# A nanobody against a *Campylobacter helveticus* BRO-N domain protein

The surface that the nanobody covers lies mostly toward the C-terminal end of the target sequence, taken from a BRO-N domain-containing protein of *Campylobacter helveticus*. It combines a helix bearing aromatic and aliphatic side chains with a stretch of loop and strand rich in charged residues. All structures and binding effects described here are computed, not measured.

Target sequence: MNKELIFQREGQEIRIIKDESGEPLFCLRDICDSLKMENPANIKNAILKEFELPILNICSFDTGYGIKEFTMITEPQLYFILMRSDKPKARDFRQWVIN

Starting nanobody: QVQLQESGGGLVQSGGSLRLSCAASRNISRLKAMGWYRQAPGNQRELVASIIGEDYIYYVDSVKGRFTISRDIAENTVYLQMNSLNPEDTAVYYCKGIERVRGSILDYWGKGTQVTVSS

Structure prediction before any mutation:
């Protein structure tokens, strides 16, 4: 059962669902926006290459303008993005609450 | 709060080996990721190797096949085995850890250990 969870940080929402095993999946676009990363496609490609995957998880959400597909990443993939950050002052990423 | 302390740096000849250790003040199994960065003079700090979750390991291309990251949960320590060293590996090496605590992600940095590779 997938249940949408939303985390707000500084006016930004991060869409989170749980997969069938109860593990969180994070909307990649929302994560990149929160971290002020300019090119989600480059991050997506880095994840695909590093984790040797042909595709990433995709979820559909009703946006009020129709159903759109969004790329979702796993928690290990999120940490991969965070470990690639070379900003030494990024110590307090208070970017989500998982209920 | 987790404190990280690196050791094992030093001077080594080109082609030689060193093993860096990063001791944590708390159980490292609570850290969601740990890794090594390095910074040479005049350069930005770069990721070298990381362990994410239980067994996902990443290396930057320049160290693949030469460096091995590992951890020992019983000793609360992460290691970086560095083989076939060359002068371009000369840098201060830093340990980093990531912990998830309720609604926050926190990162921790060690103070660094100098590695110098001479010809």
């Amino acid at each position: 059962m997938n249940k949408e969870l939303i985390f707000q940080r500084e006016g930004q929402e991060i869409r989170i669902i749980k997969d069938e095993s109860g593990e969180p999946l994070f909307c990649l676009r929302d994560i990149c926006d929160s971290l002020k990363m300019e090119n989600p496609a480059n991050i997506k490609n880095a994840i695909l290459k590093e984790f040797e995957l042909p595709i990433l998880n995709i979820c559909s959400f009703d946006t009020g303008y129709g159903i759109k597909e969004f790329t979702m990443i796993t928690e290990p993939q999120l940490y991969f993005i965070l470990m690639r950050s070379d900003k030494p002052k990024a110590r307090d990423f208070r970017q989500w609450v998982i209920n | 709060q987790v404190q990280l302390q690196e050791s094992g740096g030093g001077l080594v000849q080109s082609g030689g080996s060193l093993r860096l250790s990063c001791a944590a003040s708390r159980n490292i199994s609570r850290l969601k990721a740990m890794g090594w960065y390095r910074q040479a003079p005049g350069n930005q700090r770069e990721l070298v190797a990381s362990i994410i979750g239980e067994d996902y390991i990443y290396y930057v291309d320049s160290v693949k096949g030469r460096f091995t990251i590992s951890r020992d949960i019983a000793e609360n320590t992460v290691y970086l085995q560095m083989n076939s060293l060359n002068p371009e590996d000369t840098a201060v090496y830093y340990c980093k850890g990531i912990e998830r605590v309720r609604g926050s992600i926190l990162d921790y940095w060690g103070k660094g250990t100098q590695v110098t590779v001479s010809s």

Numbering is sequential along each chain and follows no antibody scheme. Each mutant is built on the running best and compared with it. At first this is the starting nanobody, which the prediction cannot place reliably on the target.

## CDR3 and the turn of CDR2

Lys96Thr, at the base of CDR3, leaves predicted affinity about the same. The short, neutral threonine is modelled against target Met83, but this contact brings no clear advantage, and the starting design remains the running best.

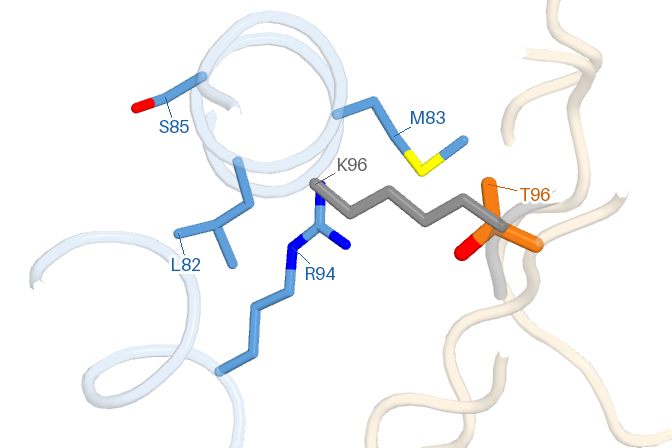
Lys96Thr near target Leu82, Met83 and Ser85, with the old side chain in gray, the new one in orange and target residues in blue. These views use one predicted model apiece and draw its polar contacts as dashes; the text goes by what most predictions agree on, which may be fewer bonds.

With Ile105Arg/Asp107Thr, computed binding goes down. The pair removes a hydrophobic side chain and makes CDR3 more positive. Neither parent nor mutant has a dependable placement, so contacts cannot explain the loss.

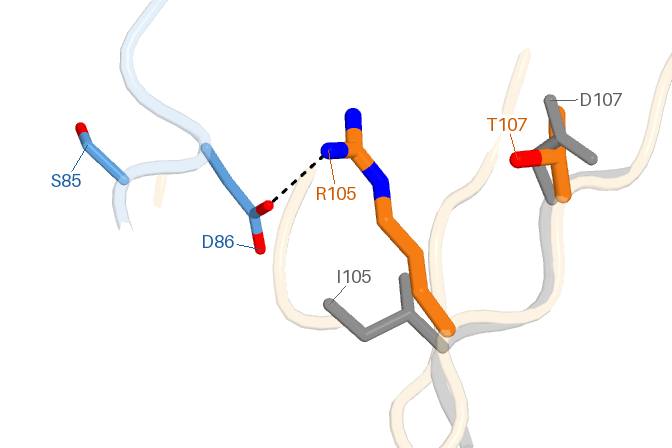
Ile105Arg/Asp107Thr near target Ser85 and Asp86, with the earlier binder superposed on the mutant's pose.

Gly53Val/Lys96Thr comes out ahead in the prediction and becomes the running best. Thr96 now hydrogen-bonds to target Arg91, while Val53 in CDR2 has no consistent partner. Since Lys96Thr alone makes little difference, the valine appears to matter, by itself or together with the threonine. It may restrict a loop that glycine leaves flexible.

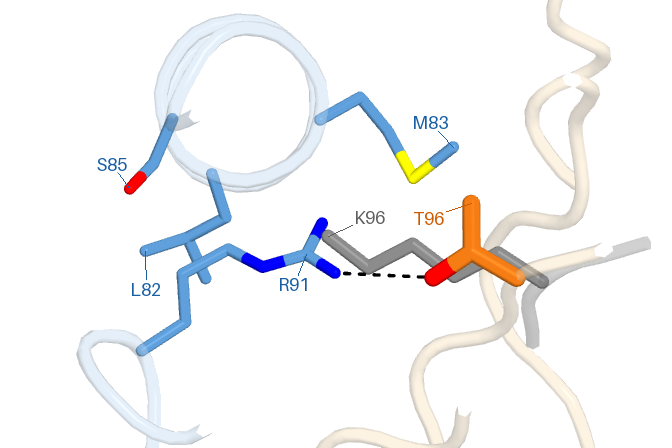
Lys96Thr among target Leu82, Met83, Ser85 and Arg91.

## The face around target Met83 and Phe93

Met34Phe/Gly35Leu, in CDR1, is predicted to destabilize the complex severely. Both original residues lie at the fringe of target Met83, and with larger replacements the nanobody loses its defined position. Side chains here usually form part of the nanobody's own packing, so added bulk may disturb the fold as well as crowd the interface.

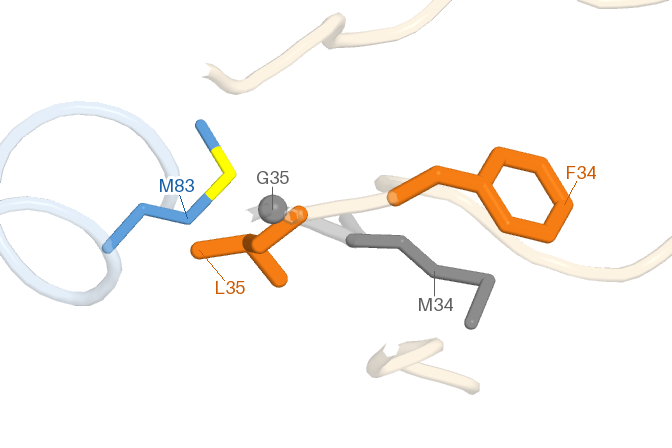
Met34Phe/Gly35Leu beside target Met83.

For Gly103Phe/Ile105Leu in CDR3, the predicted effect is neutral, and the pair is not kept. Gly103 grazes target Arg94 and Gln95, whereas phenylalanine grazes Val97. Ile105 rests on target Leu82 and Phe93, and leucine on Phe93 and Trp96. One set of hydrophobic contacts seems to substitute for another.

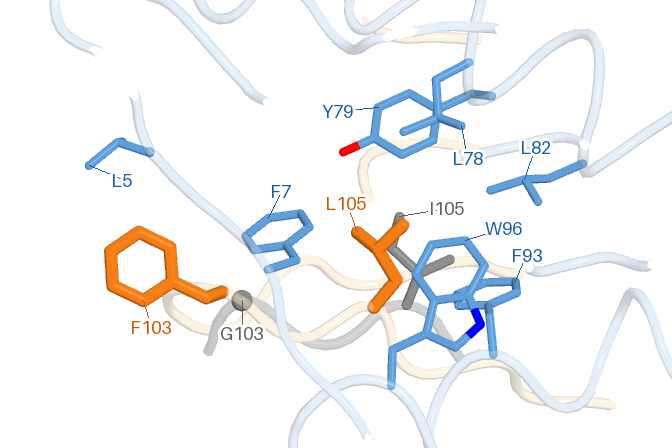
Gly103Phe/Ile105Leu with target residues including Leu82, Phe93 and Trp96.

Thr96Trp/Arg102Gln comes out level in the prediction and is also set aside. Tryptophan exchanges the hydrogen bond to target Arg91 for contact with Met83 and Phe93, while position 102 stays unengaged. The nanobody shifts: its Ile52 reaches target Met83, its Ile98 moves from target Leu82 to Phe93, and its Gly103 forms a backbone hydrogen bond with the target's own Ile98. Binder Ala33 and Leu47 meanwhile release target Met83 and Arg84, and the gains and losses apparently cancel.

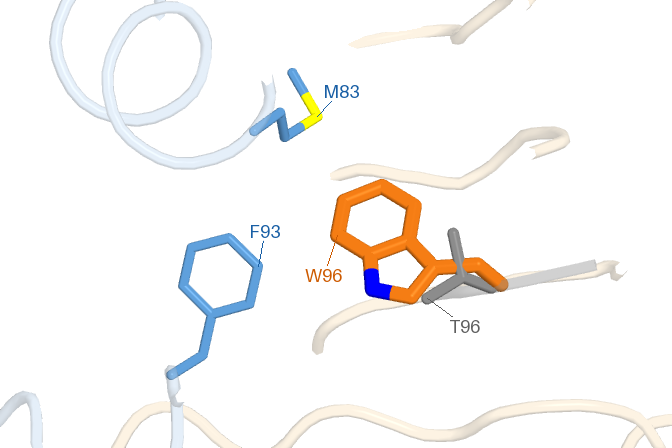
Thr96Trp beside target Met83 and Phe93, with the earlier binder superposed on the mutant's pose.

## Side chains over the target helix

Predicted affinity decreases sharply with Ile98Asp/Ile105Pro. In the running best, Ile98 nestles among target Tyr79, Leu82, Met83 and Arg91, and Ile105 covers target Leu82 and Phe93. The mutant cannot be placed with confidence. Burying a carboxylate is costly, and proline constrains the backbone and removes its amide hydrogen, so either mutation could be responsible.

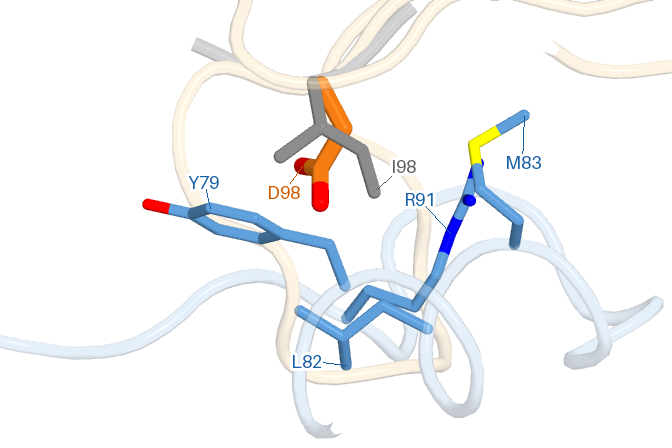
Ile98Asp, superposed on the earlier pose, with target Tyr79, Leu82, Met83 and Arg91.

Gly35Asp/Ile98Gly comes out far behind in the prediction, without a settled binding mode. Glycine at 98 deletes the side chain that lies against the target helix, and aspartate at 35 puts a charge close to target Met83. Both seem poorly matched to a nonpolar surface.

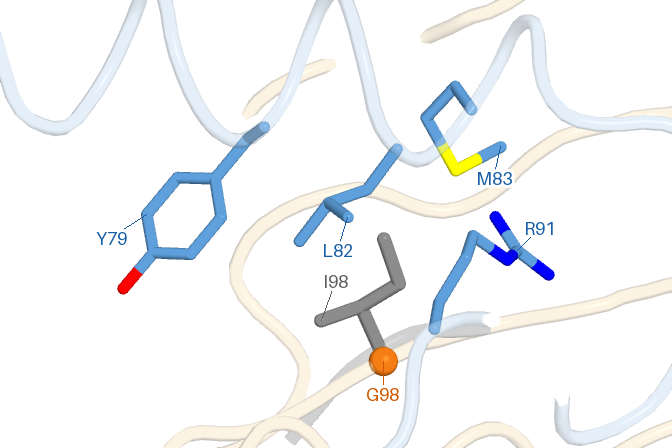
Ile98Gly, superposed on the earlier pose, with target Tyr79, Leu82, Met83 and Arg91.

In CDR2, Ser50Arg/Tyr56Lys has a strongly negative predicted effect. Before the change, Ser50 sits against target Met83, and Tyr56 both leans on and hydrogen-bonds to target Glu50. Afterward no reliable arrangement emerges. Lysine could in principle pair with that glutamate, but it lacks the tyrosine ring, and arginine may be too large for the serine's place.

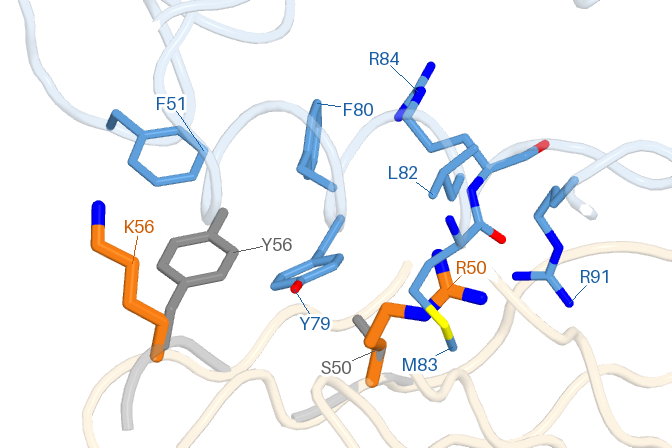
Ser50Arg/Tyr56Lys, superposed on the earlier pose, with target residues including Phe51, Phe80, Met83 and Arg84.

Computed binding goes down steeply for Gly35Lys/Ile98Lys. The glycine's light contact with target Met83 and the isoleucine's seat on the helix give way to an undefined interface. Mutants carrying either sign of charge at these positions have now fared badly, which suggests a need for nonpolar residues of suitable size, although neither position is varied alone.

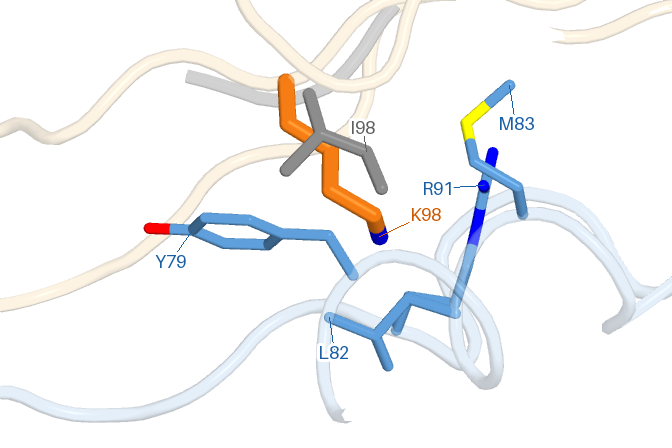
Ile98Lys, superposed on the earlier pose, with target Tyr79, Leu82, Met83 and Arg91.

Met34Tyr/Ile52Phe is predicted to destabilize the complex greatly. Ile52 fits against target Tyr79 and Phe80, and Met34 just reaches target Met83, but with aromatic rings at both positions the placement becomes uncertain. Hydrophobicity is apparently insufficient if the shape does not fit. None of these mutants displaces Gly53Val/Lys96Thr as the running best.

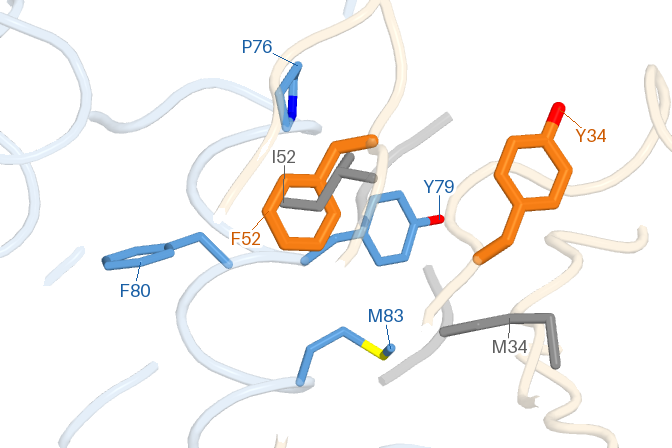
Met34Tyr/Ile52Phe with target Pro76, Tyr79, Phe80 and Met83.

## The rim near target Glu75

With Glu54Lys/Arg100Tyr, predicted affinity increases greatly, and both mutations are carried forward. Glu54 has no steady partner, whereas lysine forms a salt bridge with target Glu23 and lies against Pro76. Position 100 gives up a salt bridge to target Glu75, and its tyrosine only brushes target Tyr79. Binder Lys32 takes over that salt bridge, however, and Val53 also settles against the glutamate. A better charge match at this acidic rim is a plausible explanation, though the two mutations' contributions cannot be separated.

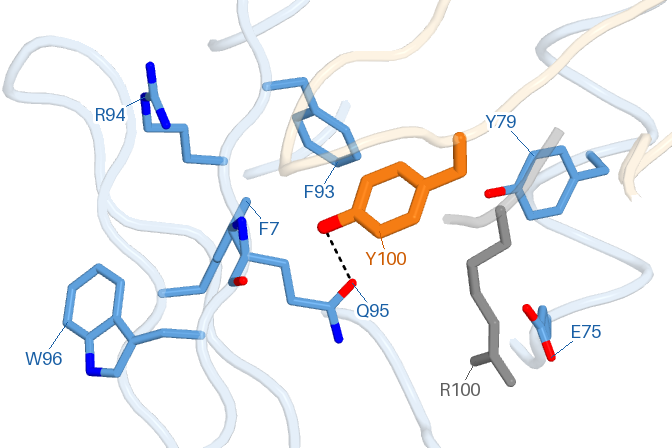
Arg100Tyr with target residues including Glu75, Tyr79 and Phe93.

Tyr100Phe comes out behind in the prediction, so tyrosine stays. Phenylalanine makes fuller contact with target Tyr79 and also meets target Trp96, so the contacts alone do not explain the loss. The missing hydroxyl may help by orienting the ring toward polar groups nearby.

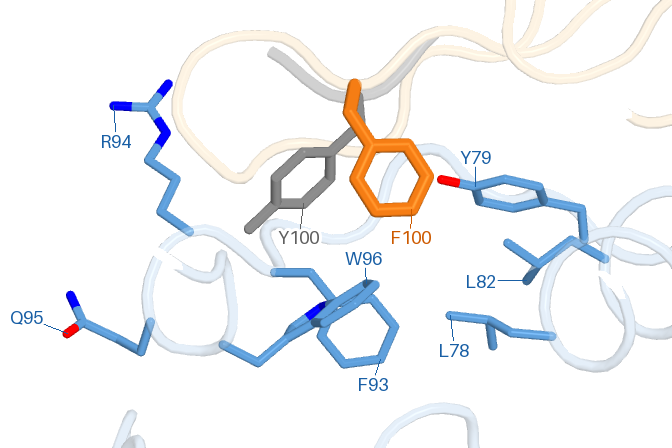
Tyr100Phe with target residues including Tyr79, Phe93 and Trp96.

## CDR3 along the target loop and strand

Asp107Ala leaves computed binding essentially unchanged and is not retained. Aspartate lies against target Lys89, while alanine has no persistent contact. In this background the acidic side chain seems to contribute little.

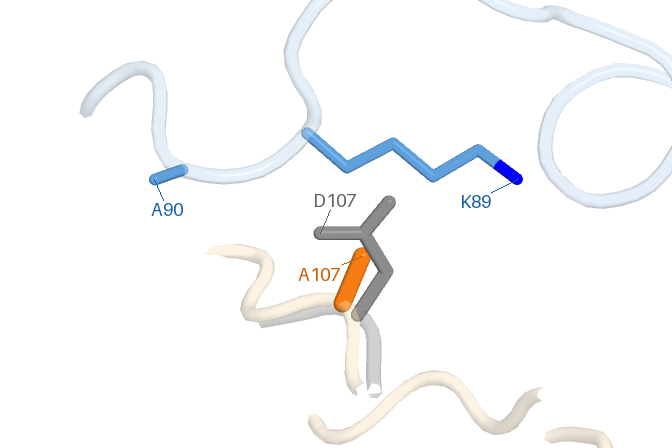
Asp107Ala beside target Lys89 and Ala90.

Ser104Thr is predicted to stabilize the complex greatly and gives the new running best. Serine has no stable contact, and threonine itself only skims target Ala90 through Phe93. The larger changes occur elsewhere: binder Thr96 gains a hydrogen bond to target Lys87, Tyr100 gains one to the backbone of target Phe93, and Ile105 pairs backbone to backbone with target Arg91. Beta-branched threonine favors an extended conformation, so it probably helps align CDR3 with the target strand.

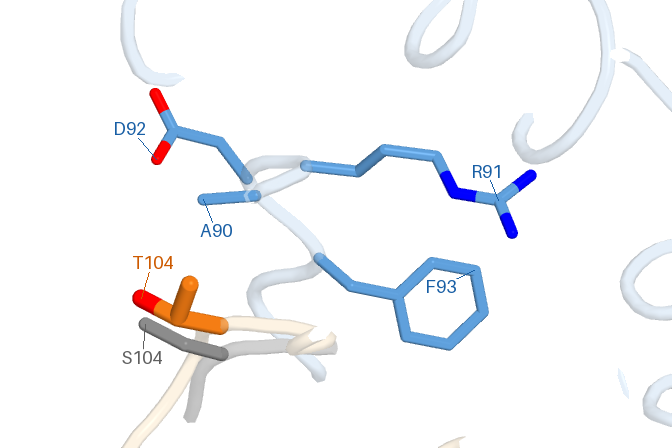
Ser104Thr alongside target Ala90, Arg91, Asp92 and Phe93.

The predicted effect of Thr104Ser/Leu106Tyr is strongly negative. Serine loses the threonine's light contact with the strand, and tyrosine does not maintain the leucine's contact with target Ala90. Binder Thr96 loses its hydrogen bond to target Lys87, and Tyr100 no longer bonds to or rests on target Phe93. Undoing Ser104Thr could account for this, leaving the effect of Leu106Tyr uncertain.

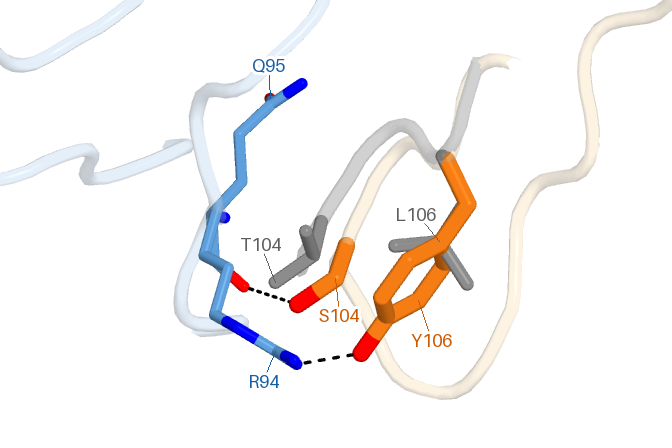
Thr104Ser/Leu106Tyr near target Arg94 and Gln95, with the earlier binder superposed on the mutant's pose.

Computed binding goes up with Met34Ile/Gly103His, and both mutations join the running best. Histidine preserves the glycine's backbone hydrogen bond with target Phe93 and adds contact with Arg94. Isoleucine, like methionine, only just reaches target Met83. The histidine contact is the visible gain, but Ile34 could also contribute through packing within the nanobody.

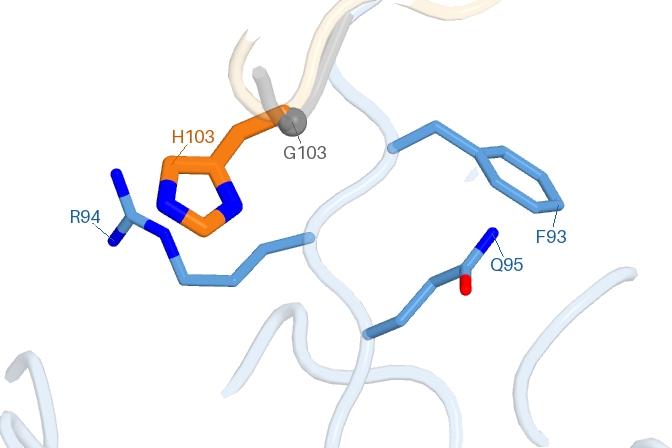
Gly103His beside target Phe93, Arg94 and Gln95.

For His103Trp/Thr104Ser, predicted affinity decreases sharply. Position 103 loses its hold on target Phe93 and Arg94 as the nanobody shifts, leaving tryptophan in marginal contact with target Gln8 and serine with target Ile98. The hydrogen bonds from binder Thr96 and Tyr100 disappear, and framework Tyr37 trades contact with target Lys87 for a hydrogen bond to the backbone of target Ser85. The resemblance to the other Thr104Ser mutant implicates the serine, although the bulky tryptophan may add to the loss.

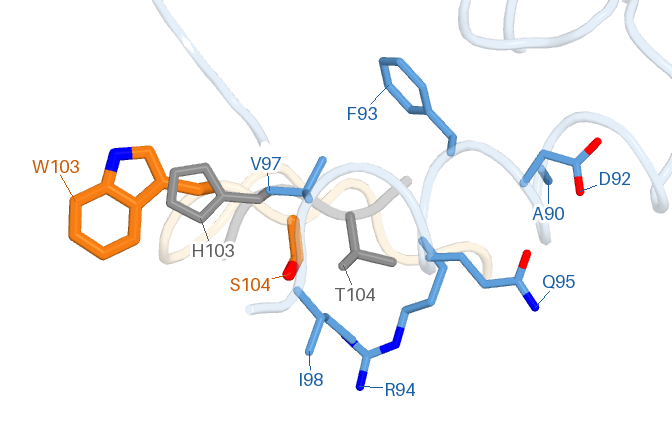
His103Trp/Thr104Ser with target residues including Phe93, Arg94 and Ile98.

## The interface as a whole

The best design overall is Met34Ile/Gly53Val/Glu54Lys/Lys96Thr/Arg100Tyr/Gly103His/Ser104Thr. It comes out far ahead of the starting nanobody in the prediction, with a confidently modelled interface.

Final sequence: QVQLQESGGGLVQSGGSLRLSCAASRNISRLKAIGWYRQAPGNQRELVASIIVKDYIYYVDSVKGRFTISRDIAENTVYLQMNSLNPEDTAVYYCTGIEYVRHTILDYWGKGTQVTVSS

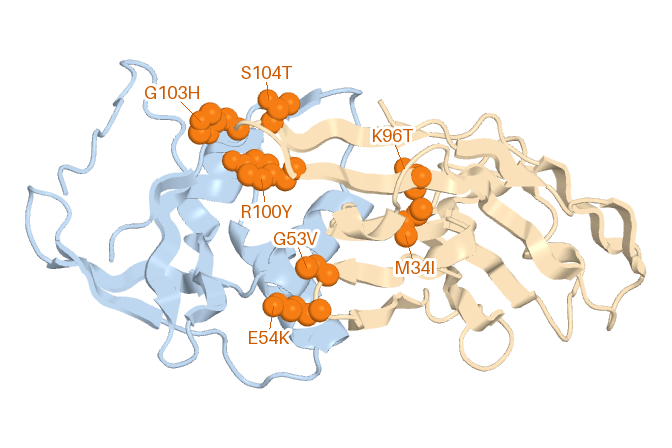
The final complex, with the target in pale blue, the binder in pale orange and side chains that differ from the start as orange spheres.

The predictions favor a binder that covers target Tyr79, Phe80, Leu82, Met83 and Phe93 with medium-sized aliphatic side chains: isoleucine at 52 and 98, and isoleucine or perhaps leucine at 105. Small residues at binder positions 33, 35 and 50 appear to leave room for target Met83, which framework Tyr37 and Leu47 also cover. Around this core, the acidic rim is met by basic or hydrogen-bonding groups, with binder Lys32, Lys54 and Tyr56 engaging target Glu75, Glu23 and Glu50, respectively.

Along the target strand, they favor a CDR3 that pairs through its backbone at 103, 105 and 107, apparently supported by threonine at 104. Hydroxyl-bearing Thr96 and Tyr100 add hydrogen bonds to target Lys87 and Phe93. Binder Asp107 forms salt bridges with target Lys87 and Arg91 in the final model, although alanine is tolerated there in an earlier background.

The predictions argue against serine at 104 and phenylalanine at 100. Less certainly, because the evidence comes from paired mutations, they also disfavor charge at 35, 50, 98 or 105, loss of the ring at 56, glycine at 98, proline at 105, and aromatic bulk at 34 or 52.